Target: HEPN domain-containing protein from Nitrospirota.

Target sequence: MKERLMQARESMEEAKLLHKEKVGNKLVLAKLYHAMIYCLFALFRIKEIGHLTHADIIERFEKEYVMPGFFDASILKVLRHVYDLTHECDCEHMPVPADDDIRLTMQTAEEFITQTENCFKKM

Starting binder: MSKREKFEKYIEKLEKVAKLLEEPTKENRKEVIKILKEIKNLAGNDEDGSKVLEQIFIYELLSGEKDKQAEIAKELVEKLKEYLKKLP

Structure prediction before any mutation:
């Protein structure tokens, strides 16, 4: 669990560096998505994904954390949007995220990591 | 610089990326980002260079697991080498 949170923070740091260096918003988005997925791996204590898909884990997150009110629905909304963008079959036609979308996603991923870390501090 | 010469440089840089990702330490991952910036600068506003960066993004970073990123980078290098053979 601690390792998954370290991976989330690492992906977040890389996203920030890629954004600062203006390498490209698609690449920034991918790193932000990975940071959020690592948060889910921490919440569900996943050491190996096995047969689970990202869609399965996101659905569990909705049912177990968002619907009961432990996490804000806005986090799930952003996560699903990024999932949809990154899992389309035709990557060459994926629209380039606007700067405002990147800023919102960065803010959301930072909040997601913080709230996930707080879940483990209460223990 | 000719289109062929640019793509030869893209391939050279991506081969370095693939090698670094075989041992994806924090330092090696930072070096990968530096190389990606070099590719962006080389591409400028070139449509073909922008597509190379998008292919890197899609193949390498959508896997979600560090241990697969080197293999994905190597597959992209081979794809670009095949594309280079089609250039005049």
């Amino acid at each position: 669990m601690k390792e998954r949170l370290m991976q989330a923070r690492e992906s977040m740091e890389e996203a920030k560096l890629l954004h600062k260096e203006k390498v490209g918003n698609k690449l920034v988005l991918a790193k932000l998505y990975h940071a959020m997925i690592y948060c889910l791996f921490a919440l569900f204590r996943i050491k190996e994904i096995g047969h689970l898909t990202h869609a399965d884990i996101i659905e569990r997150f909705e049912k177990e954390y968002v619907m009961p009110g432990f996490f804000d629905a806005s986090i799930l909304k952003v996560l699903r949007h990024v999932y949809d963008l990154t899992h389309e079959c035709d990557c060459e036609h994926m629209p380039v995220p606007a700067d405002d979308d990147i800023r919102l996603t960065m803010q959301t991923a930072e909040e997601f990591i913080t709230q996930t870390e707080n879940c483990f501090k209460k223990m | 610089m000719s289109k062929r010469e640019k793509f030869e440089k893209y391939i050279e840089k991506l081969e370095k990326v693939a090698k670094l990702l075989e041992e994806p330490t924090k330092e090696n991952r930072k070096e990968v980002i530096k190389i990606l910036k070099e590719i962006k600068n080389l591409a400028g506003n070139d449509e073909d260079g922008s597509k190379v960066l998008e292919q890197i993004f899609i193949y390498e970073l959508l896997s979600g697991e560090k241990d697969k990123q080197a293999e994905i980078a190597k597959e992209l290098v081979e794809k670009l080498k095949e594309y280079l053979k089609k250039l005049p």

All structures and mutation effects described here were inferred from computational predictions, not measured.

Round 1 tried R29→K + I33→G in the binder's second helix, and predicted affinity decreased sharply. In the parent, the best design so far, R29 formed a salt bridge with target E14, and I33 lay against target E14, L17 and L18. The variant could not be placed reliably on the target. Glycine may have stripped the cover from those leucines and loosened the helix, although it was not tested alone.

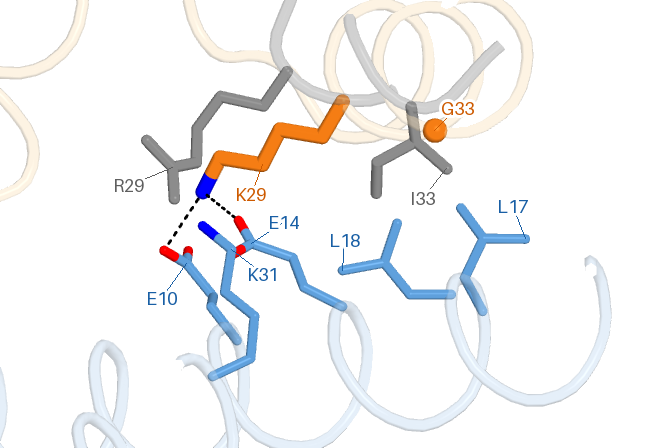
R29→K + I33→G near target E10, E14, L17, L18 and K31, with old side chains in gray, new ones in orange and target residues in blue. These views use one predicted model apiece and draw its polar contacts as dashes; the text follows the consensus of the predictions, so the two can differ.

Round 2 made L36→Y, also in helix 2, which was predicted to be helpful. The leucine had only grazed target V23 and L27, and the tyrosine extended that light contact to L18. Binder E60 also settled against target L27. The larger ring may have filled out this hydrophobic patch, and Y36 was carried forward.

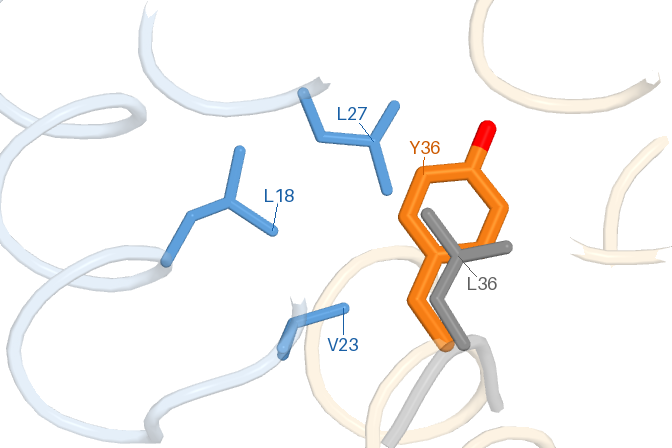
L36→Y beside target L18, V23 and L27.

With K26→P + R29→K + K79→D in round 3, predicted affinity increased. In helix 2, binder position 26 traded a salt bridge with target E13 for packing against E10. Binder K29 kept the arginine's bridge to target E10 and its packing on E14, but not its bridge to E14. Position 79, in binder helix 4, had no lasting target contact before or after. The backbone hydrogen bond to target H34 passed from binder L61 to E60, and binder F57 left target L27. All three mutations entered the parent, their separate effects unknown.

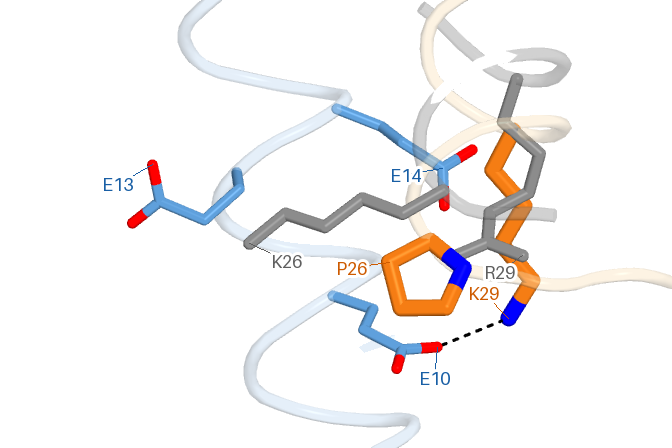
K26→P + R29→K near target E10, E13 and E14.

Round 4 combined E54→Y + I58→R + E60→Y in helix 3 and was predicted to be very harmful. The parent's E54 and E60 paired with target K26 and K31, respectively, while its I58 rested on target E92. No dependable binding arrangement emerged. Removing two acids and adding an arginine plausibly suited this lysine-bearing surface poorly.

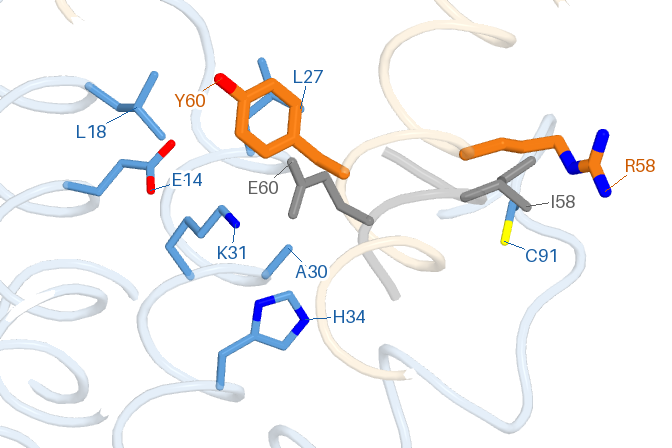
I58→R + E60→Y among target residues including L27, A30, K31, H34 and C91.

In round 5, Y36→G + E54→Q + E60→L brought a large decrease in predicted affinity. The set removed the binder's ring near target L18, V23 and L27 and neutralized the partners of target K26 and K31. The binder's placement became uncertain, so lost packing and lost charge pairing both remained possible causes.

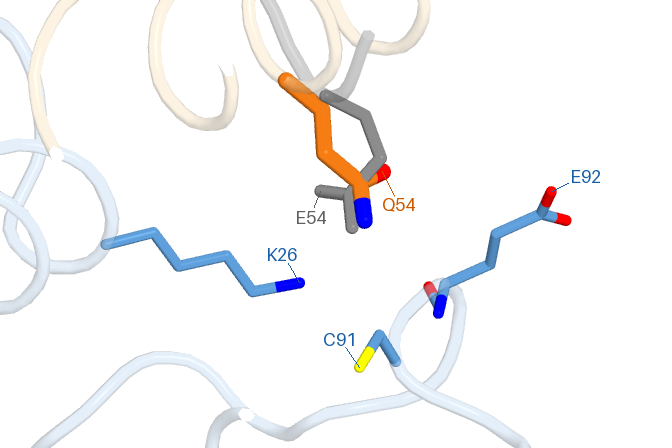
E54→Q near target K26, C91 and E92, with the variant laid onto the parent's pose.

Round 6 introduced I33→L + E54→Y + L61→R, predicted to be strongly harmful. In the parent, I33 covered target E14, L17 and L18, E54 bridged to target K26, and L61 sat against target A30 and T86. The new complex was too uncertain to interpret. A long, charged arginine may have fitted badly where leucine had been, but either accompanying mutation could also have mattered.

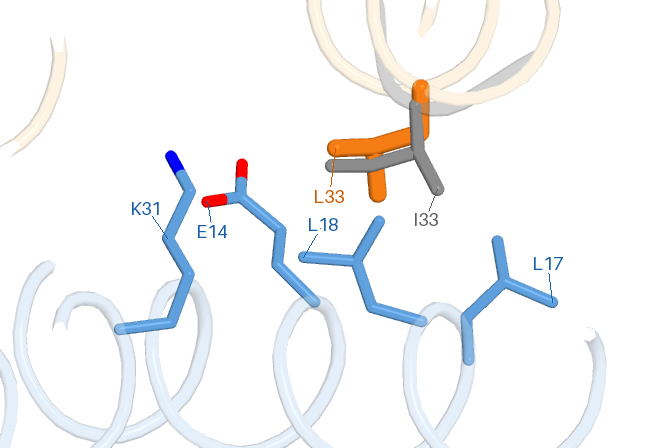
I33→L beside target E14, L17, L18 and K31.

Round 7 placed K37→I + K40→Y in helix 2, and predicted affinity increased. Binder I37 gave up the lysine's salt bridge with target E21 but packed across L17, E21 and V23. Binder Y40 retained contact with target V23, leaned on K22 and hydrogen-bonded to that residue's backbone. Elsewhere, binder E60 exchanged its hydrogen bond to target H34 for packing on K31 and H34, and binder D67 met target I49. Broader nonpolar contact may have outweighed the lost charge pair. Both mutations were kept.

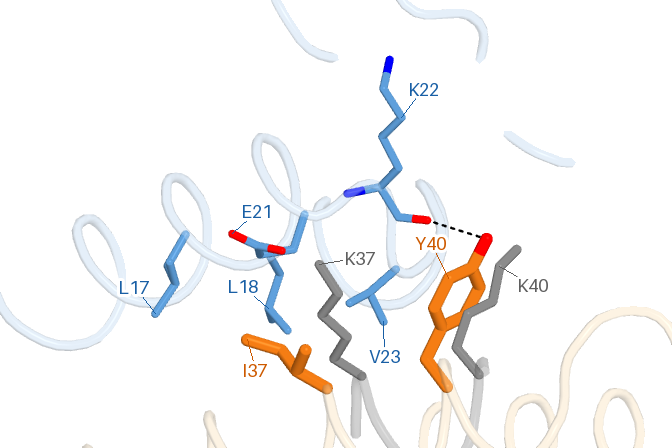
K37→I + K40→Y alongside target L17, L18, E21, K22 and V23.

Q55→F, the helix 3 mutation of round 8, was predicted to be harmful. The glutamine had hydrogen-bonded to target E92, whereas phenylalanine found no consistent partner. Binder E60 also slipped from packing on target K31 and H34 back to its backbone hydrogen bond. A useful polar contact appeared to have been exchanged for an idle hydrophobic ring, and the parent kept Q55.

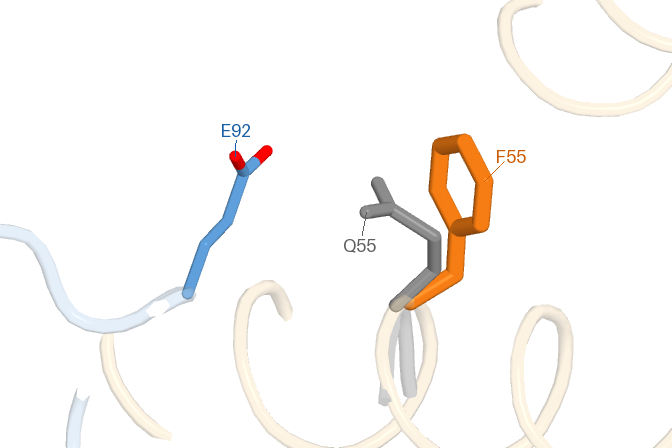
Q55→F next to target E92.

Round 9 tested F57→E + G64→S + K66→R, and predicted affinity decreased steeply. Binder F57 had lain against target K26, A30 and M94, while glutamate reached only K26 and L27. In the binder's loop, S64 lacked the glycine's backbone hydrogen bond to target H54, and in helix 4, R66 lost a faint contact with target I49. The bridge from binder E54 to target K26 also disappeared. Putting a charge into a largely nonpolar site was a likely contributor.

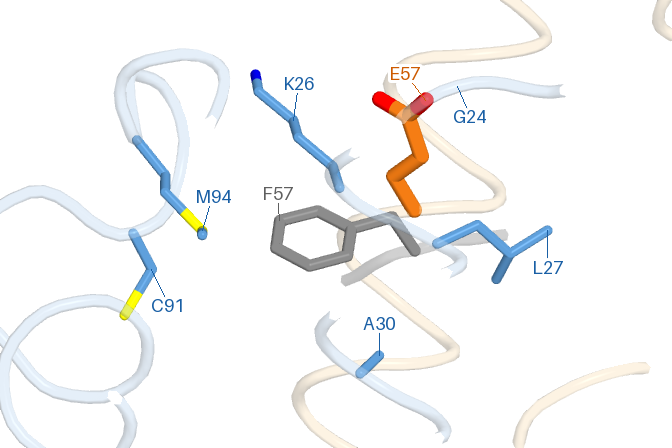
F57→E among target G24, K26, L27, A30, C91 and M94.

For round 10, I33→L + F57→Q + D67→N was predicted to be very harmful. It altered the binder's packing residues at target L17/L18 and A30/M94, and removed the charge with which binder D67 paired with target R4. With no trustworthy model of the new complex, the loss could not be assigned to any one site.

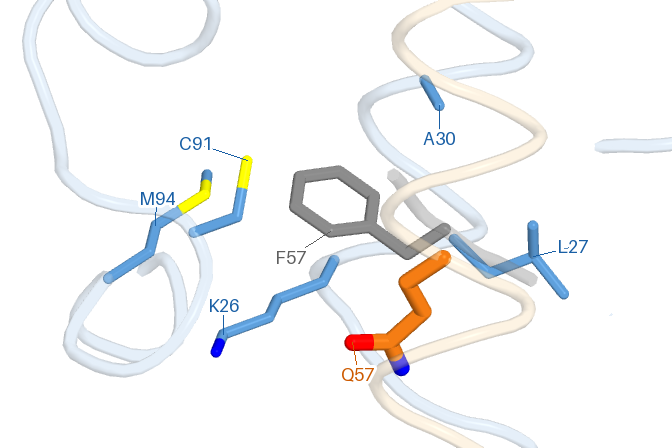
F57→Q near target K26, L27, A30, C91 and M94.

Round 11 made I33→D + Y36→M + D67→Q, which greatly decreased predicted affinity. The parent's I33 touched target E14, L17 and L18, its Y36 touched target L27, and its D67 bridged to target R4. The variant had no convincing placement. Aspartate would be expected to sit badly beside a glutamate and two leucines, though its effect was not isolated.

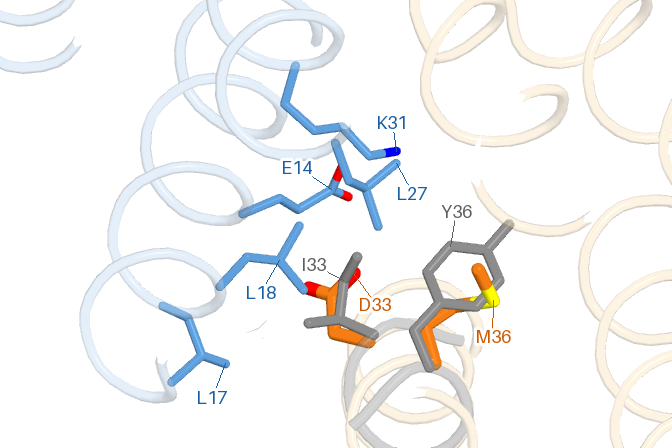
I33→D + Y36→M near target E14, L17, L18, L27 and K31, with the variant laid onto the parent's pose.

In round 12, Y40→K + F57→Y + D67→E was predicted to be harmful. Binder K40 held on to target V23 but lost K22. Binder Y57 kept the phenylalanine's contacts with target K26, A30 and M94, and binder E67 still paired with target R4 but left I49. The hydrogen bond from binder G64 to target H54 went too. Thinner packing or a poorly accommodated hydroxyl could have been responsible, and the parent was retained.

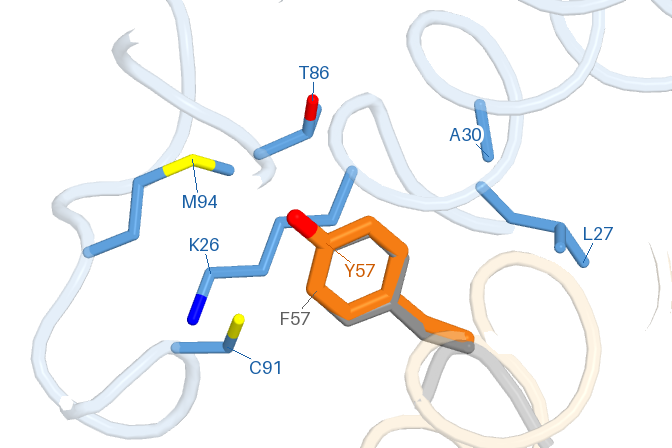
F57→Y surrounded by target K26, L27, A30, T86, C91 and M94.

Round 13 tried L61→I in helix 3, and predicted affinity decreased. Both side chains rested on target A30 and T86, so the contacts did not explain the difference. Isoleucine branches closer to the backbone and may have suited the helix or the local shape less well.

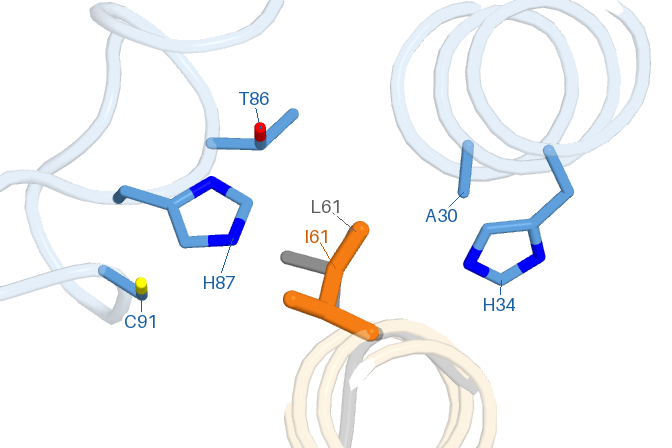
L61→I beside target A30, H34, T86, H87 and C91.

The round 14 set, K29→N + F57→L + E60→R, was predicted to be highly harmful. Binder N29 replaced a salt bridge to target E10 with a hydrogen bond and packing. Binder L57 touched only target L27, leaving the ring's former partners. Binder R60 lost the glutamate's contacts with target L27, K31 and H34, and the whole binder shifted. Repulsion from target K31 and the loss of the aromatic ring were both plausible causes.

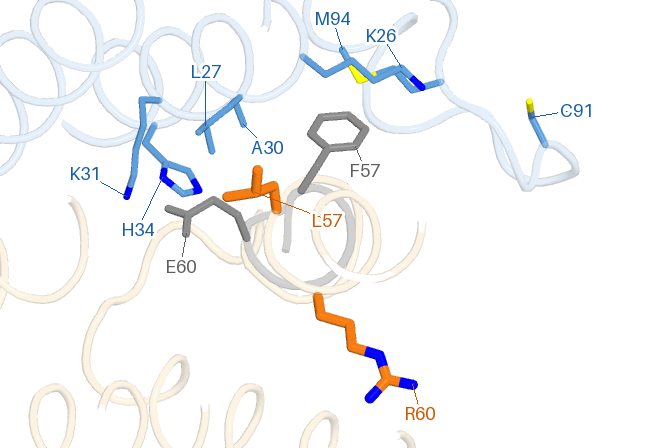
F57→L + E60→R facing target K26, L27, A30, K31, H34, C91 and M94.

Round 15 combined E60→M + E65→W + K66→R, with a large decrease in predicted affinity. Binder M60 still packed against target L27 and K31 but could not form the salt bridge. In the binder's loop, E65 had hydrogen-bonded to target H54 and H87; tryptophan kept the H54 bond and spread over target Y33, H34 and F41. Binder R66 made no stable contact, and binder Q55 and G64 lost their hydrogen bonds to the target. The added aromatic packing apparently did not make up for the polar losses.

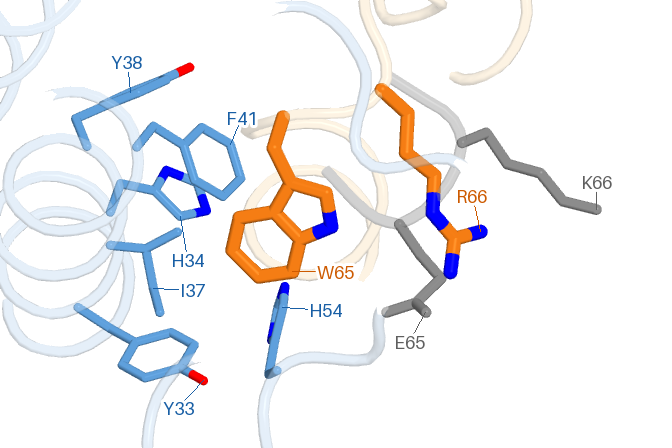
E65→W + K66→R near target Y33, H34, Y38, F41 and H54, with the parent laid onto the variant's pose.

Round 16 made P26→T in helix 2, which was predicted to be harmless, leaving affinity about level. Proline had only brushed target E10, and threonine hydrogen-bonded to it. Binder Q55 meanwhile lost its bond to target E92, perhaps offsetting the gain. The parent kept P26.

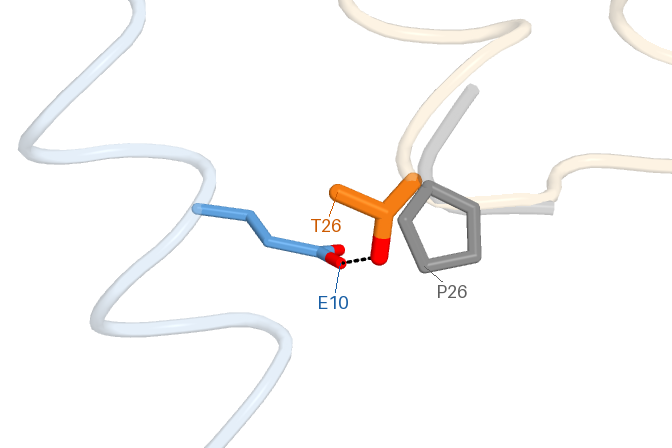
P26→T next to target E10.

With K29→N + Y40→K + S63→G in round 17, predicted affinity increased. Binder N29 packed and hydrogen-bonded with target E10 in place of the salt bridge, and binder K40 kept target V23 while releasing K22. Neither serine nor glycine at position 63, in binder helix 3, steadily touched the target. The backbones of binder E60 and L61 gained hydrogen bonds to target H34, although E60 lost some packing, G64 lost its bond to target H54, and binder K66 approached the like-charged target K31. Glycine may have let the helix end settle against H34, but no variant isolated it. All three mutations were kept.

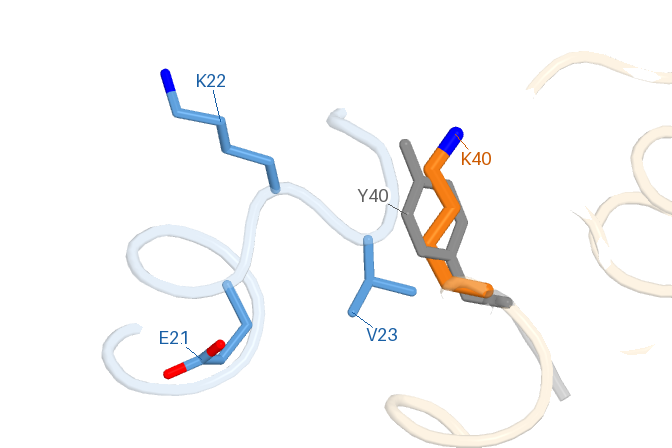
Y40→K beside target E21, K22 and V23.

The round 17 design was the best overall, with predicted affinity far above that of the start. Its net changes were K26→P + R29→N + L36→Y + K37→I + S63→G + K79→D, position 40 having returned to lysine.

Final binder: MSKREKFEKYIEKLEKVAKLLEEPTPENNKEVIKIYIEIKNLAGNDEDGSKVLEQIFIYELLGGEKDKQAEIAKELVEDLKEYLKKLP

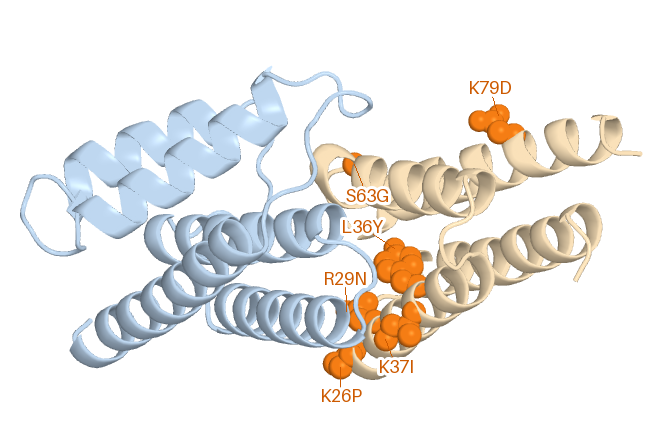
The final complex, with the target in pale blue, the binder in pale orange and side chains that differ from the start as orange spheres.

Overall, the predictions favored a binder that covered the target's nonpolar patches and met its lysines with acids. On binder helix 2, that meant I33 over target L17 and L18, an aromatic Y36 against target L27, and a hydrophobic I37 reaching target L17 and V23. The edges looked more permissive: improved designs carried lysine or asparagine at binder position 29, facing target E10, and tyrosine or lysine at position 40, over target V23.

On binder helix 3, the predictions favored F57 against target K26, A30, C91 and M94, and L61 against target A30 and T86. Binder E54 and E60 supplied the charges opposite target K26 and K31. In the best design, the helix backbone also hydrogen-bonded to target H34, and binder E65 paired with target R4.

The single mutations the predictions argued against were L61→I and Q55→F. Every combination that replaced binder I33, E54, F57 or E60 also decreased predicted affinity, usually by a lot. None of those four was changed alone, but the pattern favored keeping them, and avoiding glycine or polar side chains at the hydrophobic positions and neutral or positive ones opposite the target's lysines.